Biochemist: We start from two sequences. The target is the DUF7344 domain-containing protein from Halorussus, possibly one domain of a longer chain, and the binder is a 71-residue minibinder.
Target sequence: MSDDDFPEDKGELRGVVENDSSIVDRSPSVTADLNTVFSLLSNEHCRYLLYYLVTKEGEVAEIDDAVKGVSKYKAAGEETDKQVNREKVRIELHHSLLPKLRDAEVIDYDQRHGTIRFTGDSALVEWVDHAQHEEVE
Starting binder, our first parent sequence: SKSAEELLKELEELIKEMSPEGSPIFRILFSFLKKSLKAAEEKGDEEEIRKLREAIEKVIEKAKKEIEAEQ

This is the structural model for those sequences.
């Protein structure tokens, strides 16, 4: 690892501070990437929200439009004789899905203005696109 | 030890044991890893093949835990 001849280059961190061992252990790894994918893509409705948000990459999305987008994916994934209740979807976004994505730092969520901005990196976008092809096509 | 292809086949069999609710993430991972392995093999990229073997092993470990939790 030549570029990690970091002599703690953060060494000017003055003592960091305390890099306890867990900080060192948090270096990127294959397992860490998979844990993120599992956390975000294991939940069906979370996948639907991500499918919608990736279509808005680079733009601000309205929460009302995200509700419609998730509702369309739910309708496509379930039989049509069960009507999708958009108000239940809205409640789930506010109480579960948006907080989960914000806590994972893949969106900026402005509850006062009812807007969302996708901030996930290109690797996550690639995973979401792949998941959509597998699940919807 | 098992090849990446043997590990993918093991993962495919594990996915068949899962509930419809538990399996989608594993099917997504399986198809991605399968395509990635095929591409790495066509290029002769032995380092990528080794990384993929390790990734498949970890997905298998998670799949076994999922099956155990469903019981």
Where do they meet?

Structural biologist: Helices 2 and 3 of the binder lie on a mostly helical face of the target. From helix 2, Ile25, Phe26 and Leu29 reach the target's Phe38, and Ile25 also touches its Leu41 and Ser42. Leu29 and Phe32 meet the target's Trp127, while Ile28, Ser31 and Phe32 line up along its His130, Ala131 and Glu134. From helix 3, Lys58, Val59 and Lys62 cover the target's Thr31, Leu34 and Phe38. The structures and every effect on binding we discuss are computer predictions, not measurements.

Biochemist: Take the mutant p.Pro24Ala + p.Phe32Leu, both on helix 2. Position 24 sits at the edge, near the target's Arg47. What happens?

Structural biologist: It is predicted to strongly destabilize the complex, so the parent sequence stands. Ala24 grazes the target's Arg47 much as Pro24 does. Leu32 still touches the target's Trp127 and His130, but the backbone hydrogen bond from position 32 to His130 is gone and the pose shifts. Leucine has no aromatic ring to offer Trp127, which may matter, though the two swaps can't be separated.

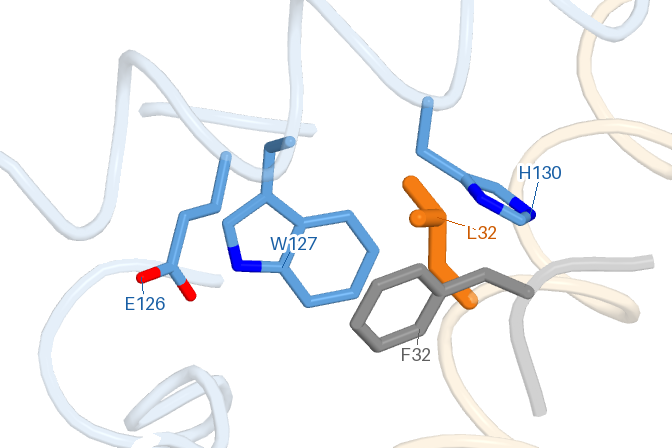
Close-up of p.Phe32Leu with the target's Glu126, Trp127 and His130; the old side chain is gray, the new one orange and the target's residues blue. Each close-up shows one of several predicted models, with close polar atoms joined by dashes; the text counts only contacts that most of the models share.

Biochemist: Next is p.Ile28Val + p.Lys62Phe. One swap trims a side chain facing the target's Ala131; the other puts an aromatic ring on helix 3, near the target's Phe38. How does it fare?

Structural biologist: This mutant, too, is predicted to destabilize the complex strongly, and the parent sequence is kept. Phe62 touches more of the target, adding Leu34 and Asn35 to Phe38. Val28 keeps Ala131 but loses the backbone hydrogen bond to His130, and the binder's Ser31 no longer rests against Glu134. The pose moves as well. Extra contact from Phe62 evidently doesn't make up for the rest, but the pair leaves open which swap costs more.

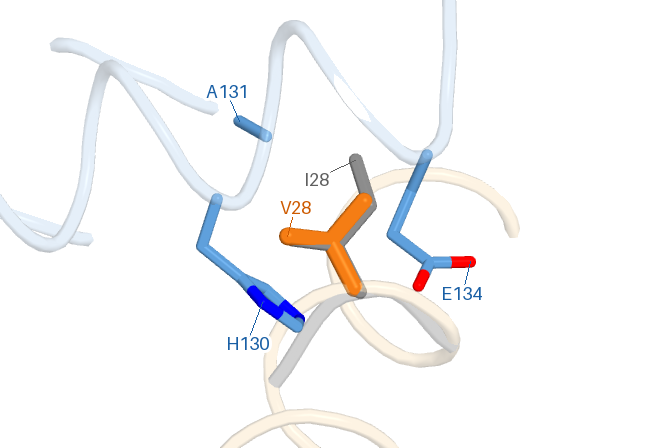
Close-up of p.Ile28Val, with the old binder laid onto the new pose, and the target's His130, Ala131 and Glu134.

Biochemist: Now p.Phe26Asn + p.Phe32Pro, which replaces two helix 2 aromatics, one at the target's Phe38 and the other at its Trp127 and His130. What is the prediction?

Structural biologist: The complex is predicted to be destabilized, and the parent sequence doesn't change. Asn26 has no lasting contact with the target. Pro32 touches the target's Pro28, Trp127 and His130 but has lost its backbone hydrogen bond to His130. The pose shifts: the binder's Met18 reaches Phe38 and Arg27 reaches His130 and Glu134, while Ile25 lets go of Phe38 and Leu41. Proline fits poorly inside a helix and asparagine is polar, so either swap could contribute.

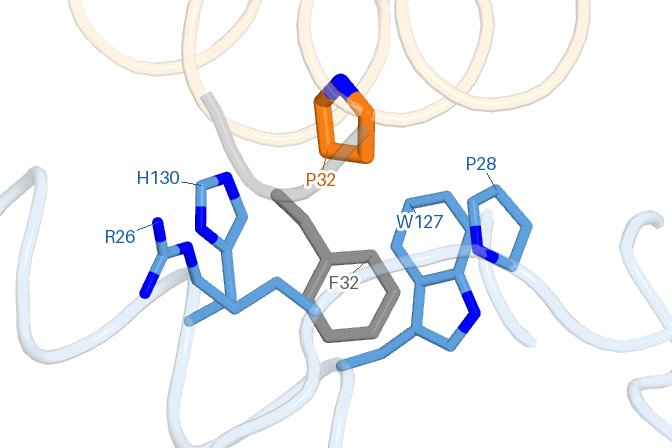
Close-up of p.Phe32Pro with the target's Arg26, Pro28, Trp127 and His130.

Biochemist: What about p.Ile25Pro + p.Lys62Phe? Ile25 sits against the target's Phe38, Leu41 and Ser42, and Lys62 against Phe38.

Structural biologist: That mutant is predicted to destabilize the complex, so it isn't carried forward. Pro25 holds on to Ser42 alone, giving up Phe38 and Leu41. Phe62 gains the target's Asn35 beside Phe38, and the binder's Phe32 picks up Glu126. The likeliest reading is that the lost greasy contact at position 25 outweighs those gains, but Phe62 may share the blame.

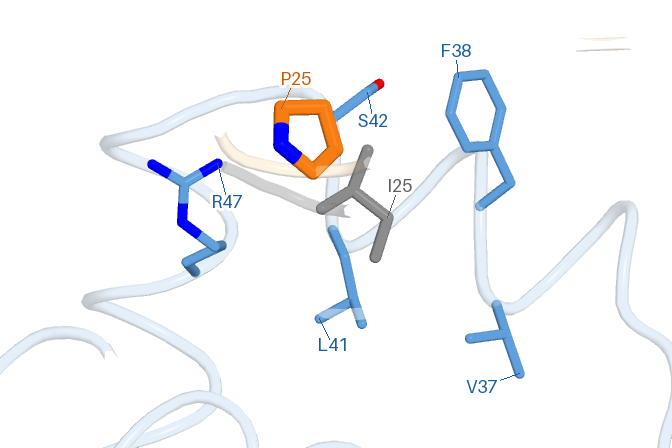
Close-up of p.Ile25Pro with the target's Val37, Phe38, Leu41, Ser42 and Arg47.

Biochemist: Consider p.Ile28Val + p.Lys62Arg. Valine comes back at 28, this time with a swap that keeps the positive charge at 62.

Structural biologist: The prediction is a strongly destabilized complex, and the parent sequence remains. Arg62 still lies against the target's Phe38, as Lys62 does. Val28 again touches Ala131 without the backbone hydrogen bond to His130, Ser31 again leaves Glu134, and the pose shifts. The repeated pattern points toward valine, which is smaller than isoleucine, but it isn't proof, because position 62 changes both times.

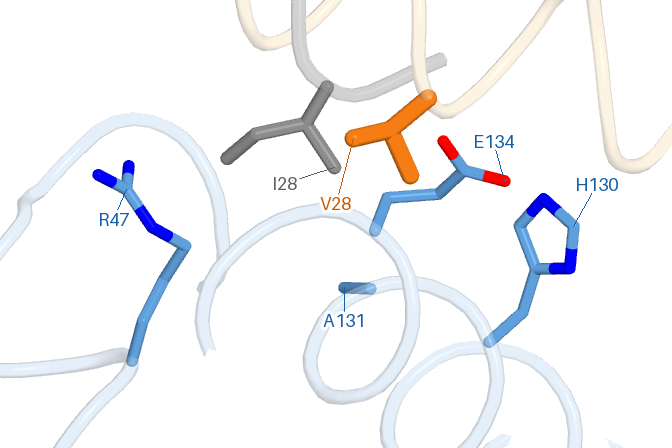
Close-up of p.Ile28Val with the target's Arg47, His130, Ala131 and Glu134.

Biochemist: Then p.Leu29Arg + p.Val59Phe. Leu29 sits among the target's Val37, Phe38 and Trp127, and Val59 faces its Leu34.

Structural biologist: It is predicted to destabilize the complex by a wide margin, so we keep the parent sequence. The model settles on no trustworthy arrangement for this mutant, which means its new contacts can't be read. A plausible cause is arginine's charge placed among greasy and aromatic residues, but the larger Phe59 can't be ruled out.

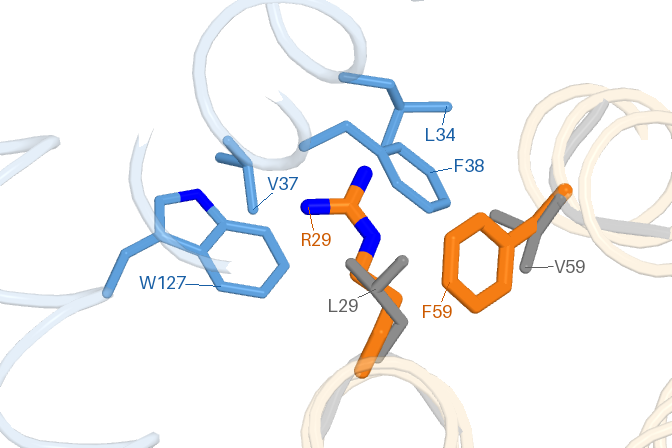
Close-up of p.Leu29Arg and p.Val59Phe, laid onto the earlier design's pose, with the target's Leu34, Val37, Phe38 and Trp127.

Biochemist: Proline returns at 25 in p.Ile25Pro + p.Phe30Tyr. Phe30 is on helix 2 but has no lasting contact with the target. What does this do?

Structural biologist: A strong loss: the mutant is predicted to destabilize the complex, and the parent sequence stays. Pro25 keeps the target's Phe38 and Ser42 but drops Leu41, and the binder's Ser31 loses its hydrogen bond to Glu134. Tyr30 is as detached from the target as Phe30. Proline's poor fit in a helix may explain part of this; the contacts can't say what Tyr30 adds.

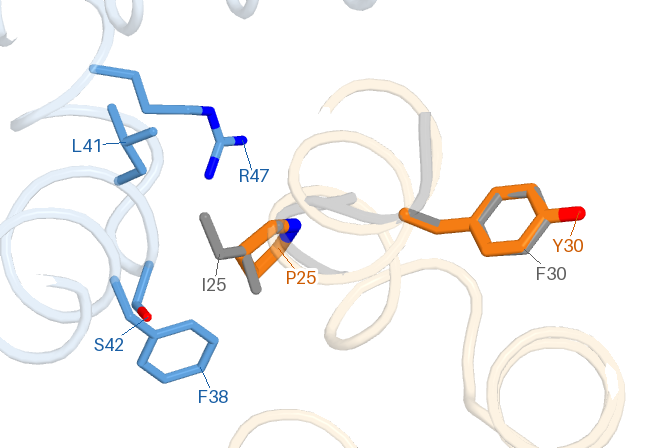
Close-up of p.Ile25Pro and p.Phe30Tyr, with the old binder laid onto the new pose, and the target's Phe38, Leu41, Ser42 and Arg47.

Biochemist: Here is a single swap, p.Phe26Ile, where the binder's Phe26 meets the target's Phe38. Does a greasy but non-aromatic side chain serve?

Structural biologist: It is predicted to destabilize the complex, so Phe26 stays in the parent sequence. Ile26 has no lasting contact with the target. Other contacts appear: Phe32 with Glu126, Glu48 by a hydrogen bond to the backbone of Val30, and Ala55 with Leu34. They don't compensate. With nothing else changed, the loss belongs to this swap, probably because isoleucine lacks the ring that meets Phe38.

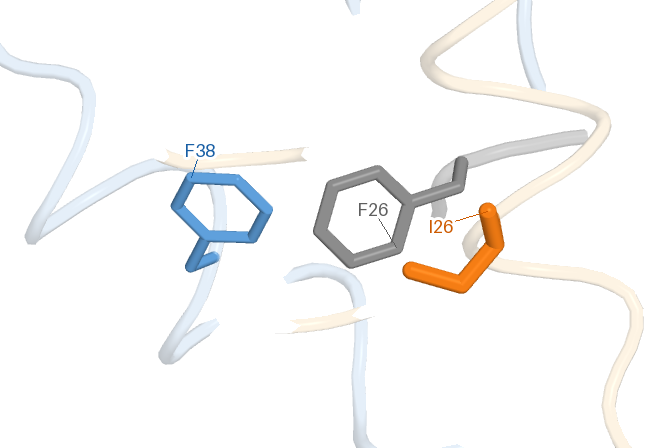
Close-up of p.Phe26Ile with the target's Phe38.

Biochemist: Next, p.Pro24Tyr + p.Lys58Gln: a large aromatic at the helix 2 edge, and a lost positive charge on helix 3 where Lys58 meets the target's Thr31 and Leu34.

Structural biologist: The complex is predicted to be destabilized, and neither swap is kept. Tyr24 does find the target's Glu135. Gln58 keeps Leu34 but gives up Thr31, and Ser31 of the binder no longer rests against Glu134. Losing the lysine's charge and reach may be what hurts, although Tyr24 could be at fault too.

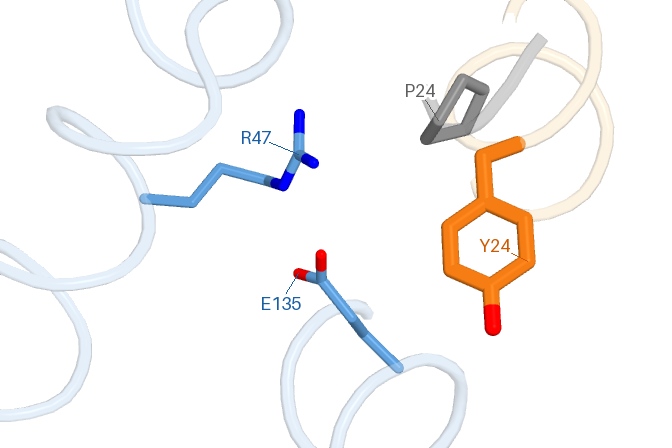
Close-up of p.Pro24Tyr with the target's Arg47 and Glu135.

Biochemist: Back to 28 with one swap, p.Ile28Phe. Does a bigger side chain suit the spot by the target's Ala131?

Structural biologist: No; it is predicted to strongly destabilize the complex, and the parent sequence keeps Ile28. Phe28 touches more residues, namely the target's Arg47, Ala131 and Glu134, yet the backbone hydrogen bond to His130 disappears and the pose shifts. Ala55 gains Leu34, while Ser31 loses its packing against Glu134. Phenylalanine is probably too bulky here.

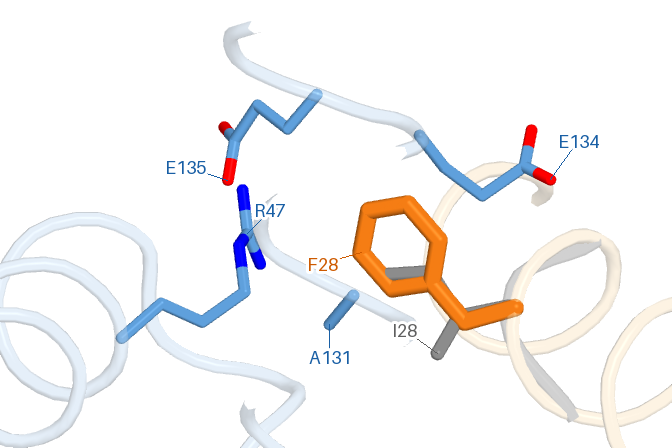
Close-up of p.Ile28Phe, with the old binder laid onto the new pose, and the target's Arg47, Ala131, Glu134 and Glu135.

Biochemist: And p.Leu29Lys on its own, facing the target's Val37, Phe38 and Trp127?

Structural biologist: The prediction is again strong destabilization, so Leu29 remains. As with arginine at this position, the model gives no reliable pose, and the new contacts stay unknown. Since this swap stands alone, the loss is its own. A charged side chain in greasy surroundings is the likely reason.

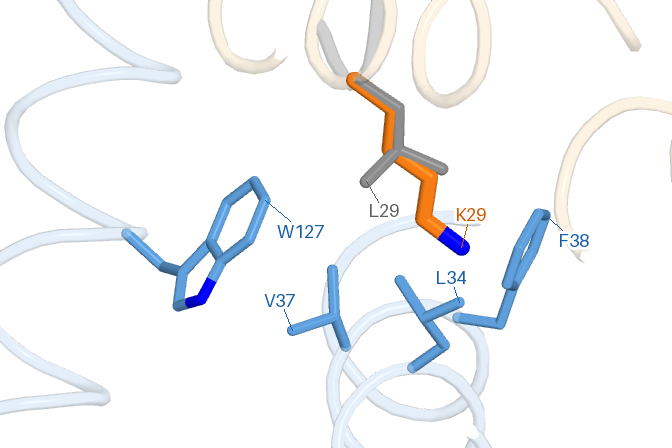
Close-up of p.Leu29Lys, laid onto the earlier design's pose, with the target's Leu34, Val37, Phe38 and Trp127.

Biochemist: What if position 28 turns polar, as in p.Ile28Asn?

Structural biologist: That swap is predicted to destabilize the complex strongly, and the parent sequence is unchanged. Asn28 still touches the target's Ala131, but the backbone hydrogen bond to His130 is missing and Ser31 no longer rests against Glu134. Asparagine is a poor greasy partner for Ala131, which probably adds to the cost.

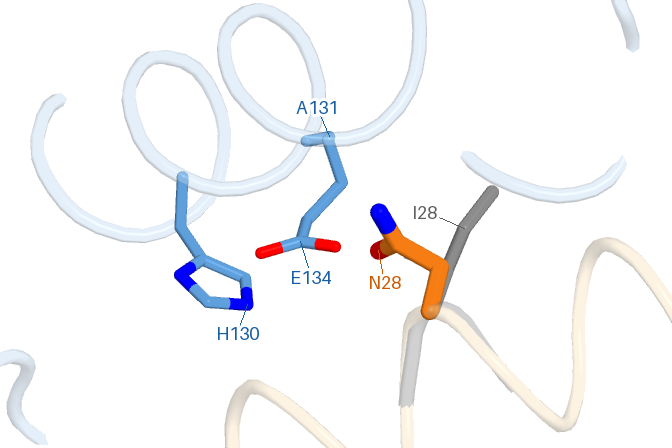
Close-up of p.Ile28Asn, with the old binder laid onto the new pose, and the target's His130, Ala131 and Glu134.

Biochemist: Now p.Pro24Met + p.Lys43Glu. Methionine goes to the edge near the target's Arg47, and the charge flips at 43, a helix 2 position with no lasting contact.

Structural biologist: This mutant is predicted to stabilize the complex, so both swaps enter the parent sequence. Met24 lies against the target's Arg47 and Glu135, where Pro24 merely grazes Arg47. Glu43 is as free of the target as Lys43, and Ser31 loses its packing against Glu134. Methionine's long, flexible side chain is a reasonable explanation, but the contacts can't tell us what Glu43 contributes.

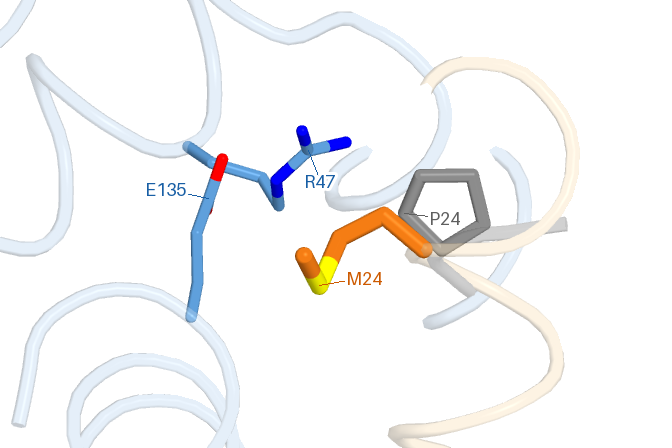
Close-up of p.Pro24Met with the target's Arg47 and Glu135.

Biochemist: On that new parent sequence, try p.Leu33Phe + p.Ser36His, further along helix 2. Leu33 brushes the target's Val30, and Ser36 has no lasting contact.

Structural biologist: The complex is predicted to be stabilized, and both swaps are carried forward. His36 now rests against the target's Val30. Phe33 makes slight contact with Leu34 instead of Val30, and the pose shifts. Both new side chains are larger and aromatic, which may help them cover this edge, but they arrive together and share the credit.

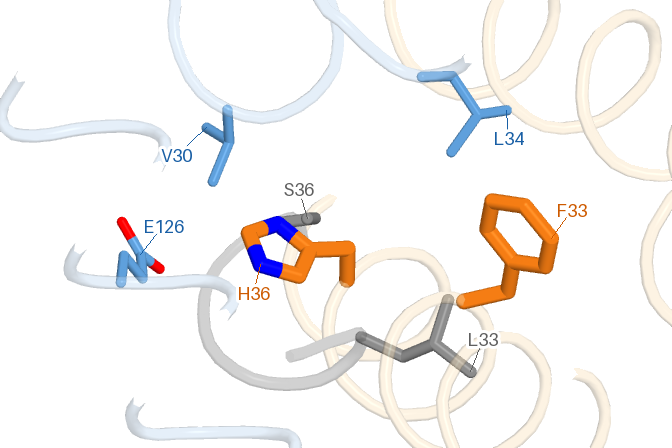
Close-up of p.Ser36His and p.Leu33Phe with the target's Val30, Leu34 and Glu126.

Biochemist: Valine at 28 again, in the updated parent sequence: p.Ile28Val + p.Glu48Met. Glu48 is on helix 3, without a lasting contact.

Structural biologist: It is predicted to strongly destabilize the complex, so neither swap is adopted. Val28 touches the target's Trp127, His130, Ala131 and Glu134, and Met48 gains Val30, but the backbone hydrogen bond from 28 to His130 is lost. Met24 trades Arg47 for Glu134, and Ile25 drops Ser42. More neighbors don't rescue this mutant; the missing hydrogen bond is the likelier clue, with Met48 still a possible factor.

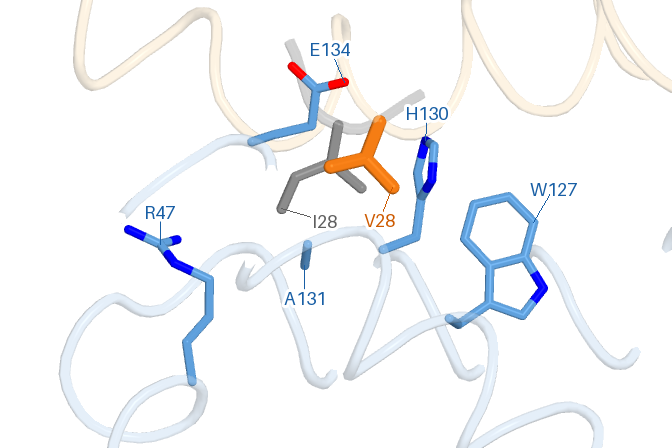
Close-up of p.Ile28Val with the target's Arg47, Trp127, His130, Ala131 and Glu134.

Biochemist: And p.Lys51Leu, a single swap on helix 3, where Lys51 skims the target's Ser27?

Structural biologist: It is predicted to stabilize the complex, and Leu51 joins the parent sequence. The credit is its own, but the contacts hardly explain it: Leu51 only skims the target's Ser29 and Thr31.

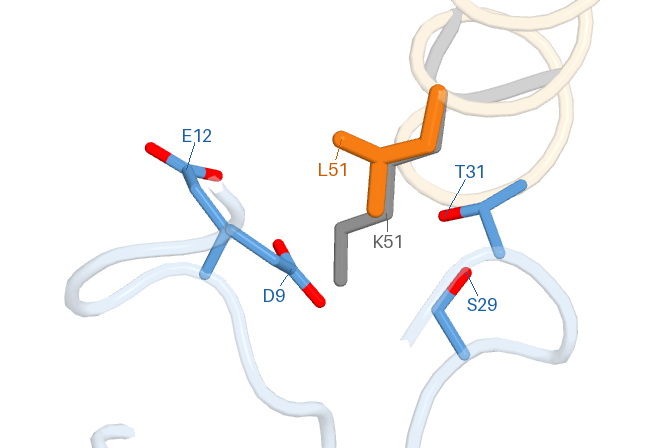
Close-up of p.Lys51Leu, with the old binder laid onto the new pose, and the target's Asp9, Glu12, Ser29 and Thr31.

Biochemist: Which design ends up best, and what does it look like?

Structural biologist: The last parent sequence, carrying p.Pro24Met, p.Leu33Phe, p.Ser36His, p.Lys43Glu and p.Lys51Leu. Relative to the start, these swaps together are predicted to stabilize the complex strongly.
Final binder: SKSAEELLKELEELIKEMSPEGSMIFRILFSFFKKHLKAAEEEGDEEEIRLLREAIEKVIEKAKKEIEAEQ

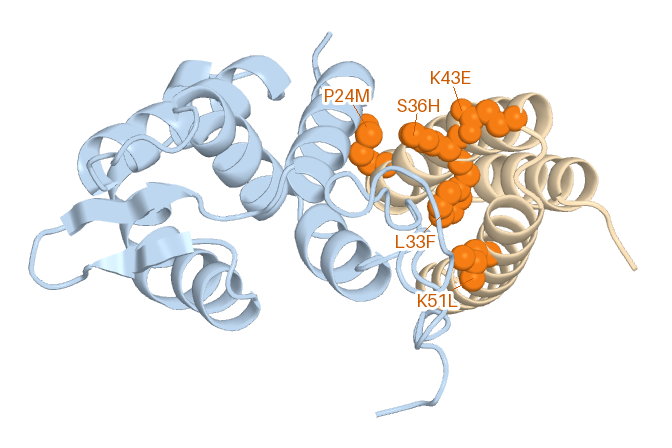
The whole final complex, with the target in pale blue, the binder in pale orange and the side chains that differ from the start as orange spheres.

Biochemist: So what does this target want from a binder?

Structural biologist: The predictions favor a greasy helix 2 core. Position 29 wants leucine against the target's Phe38 and Trp127; lysine alone fails there, and arginine fails in a pair. Position 26 wants phenylalanine for Phe38, since isoleucine alone is worse. Position 28 wants isoleucine: phenylalanine and asparagine each fail alone, valine fails in every pairing, and all of them lose the backbone hydrogen bond to His130.

Support is softer where swaps came together. Isoleucine at 25 and phenylalanine at 32 look best kept, and proline is best avoided at both. At the edge, methionine at 24, phenylalanine at 33 and histidine at 36 appear in improved mutants; in the final model His36 also hydrogen-bonds to the target's Glu126.

Helix 3 seems to want lysines facing the target's acidic N-terminal loop. In the final model, Lys62 and Lys65 form salt bridges with Asp4, and Lys58 hydrogen-bonds to the backbone of Asp3. Replacing Lys58 or Lys62 never helps, though neither is tested alone. Glu48 is worth keeping for its hydrogen bonds to Ser29 and the backbone of Val30, and leucine is favored at 51 for reasons the contacts leave open. Above all, avoid charge at 29, and don't count on extra contacts to repay a disturbed core.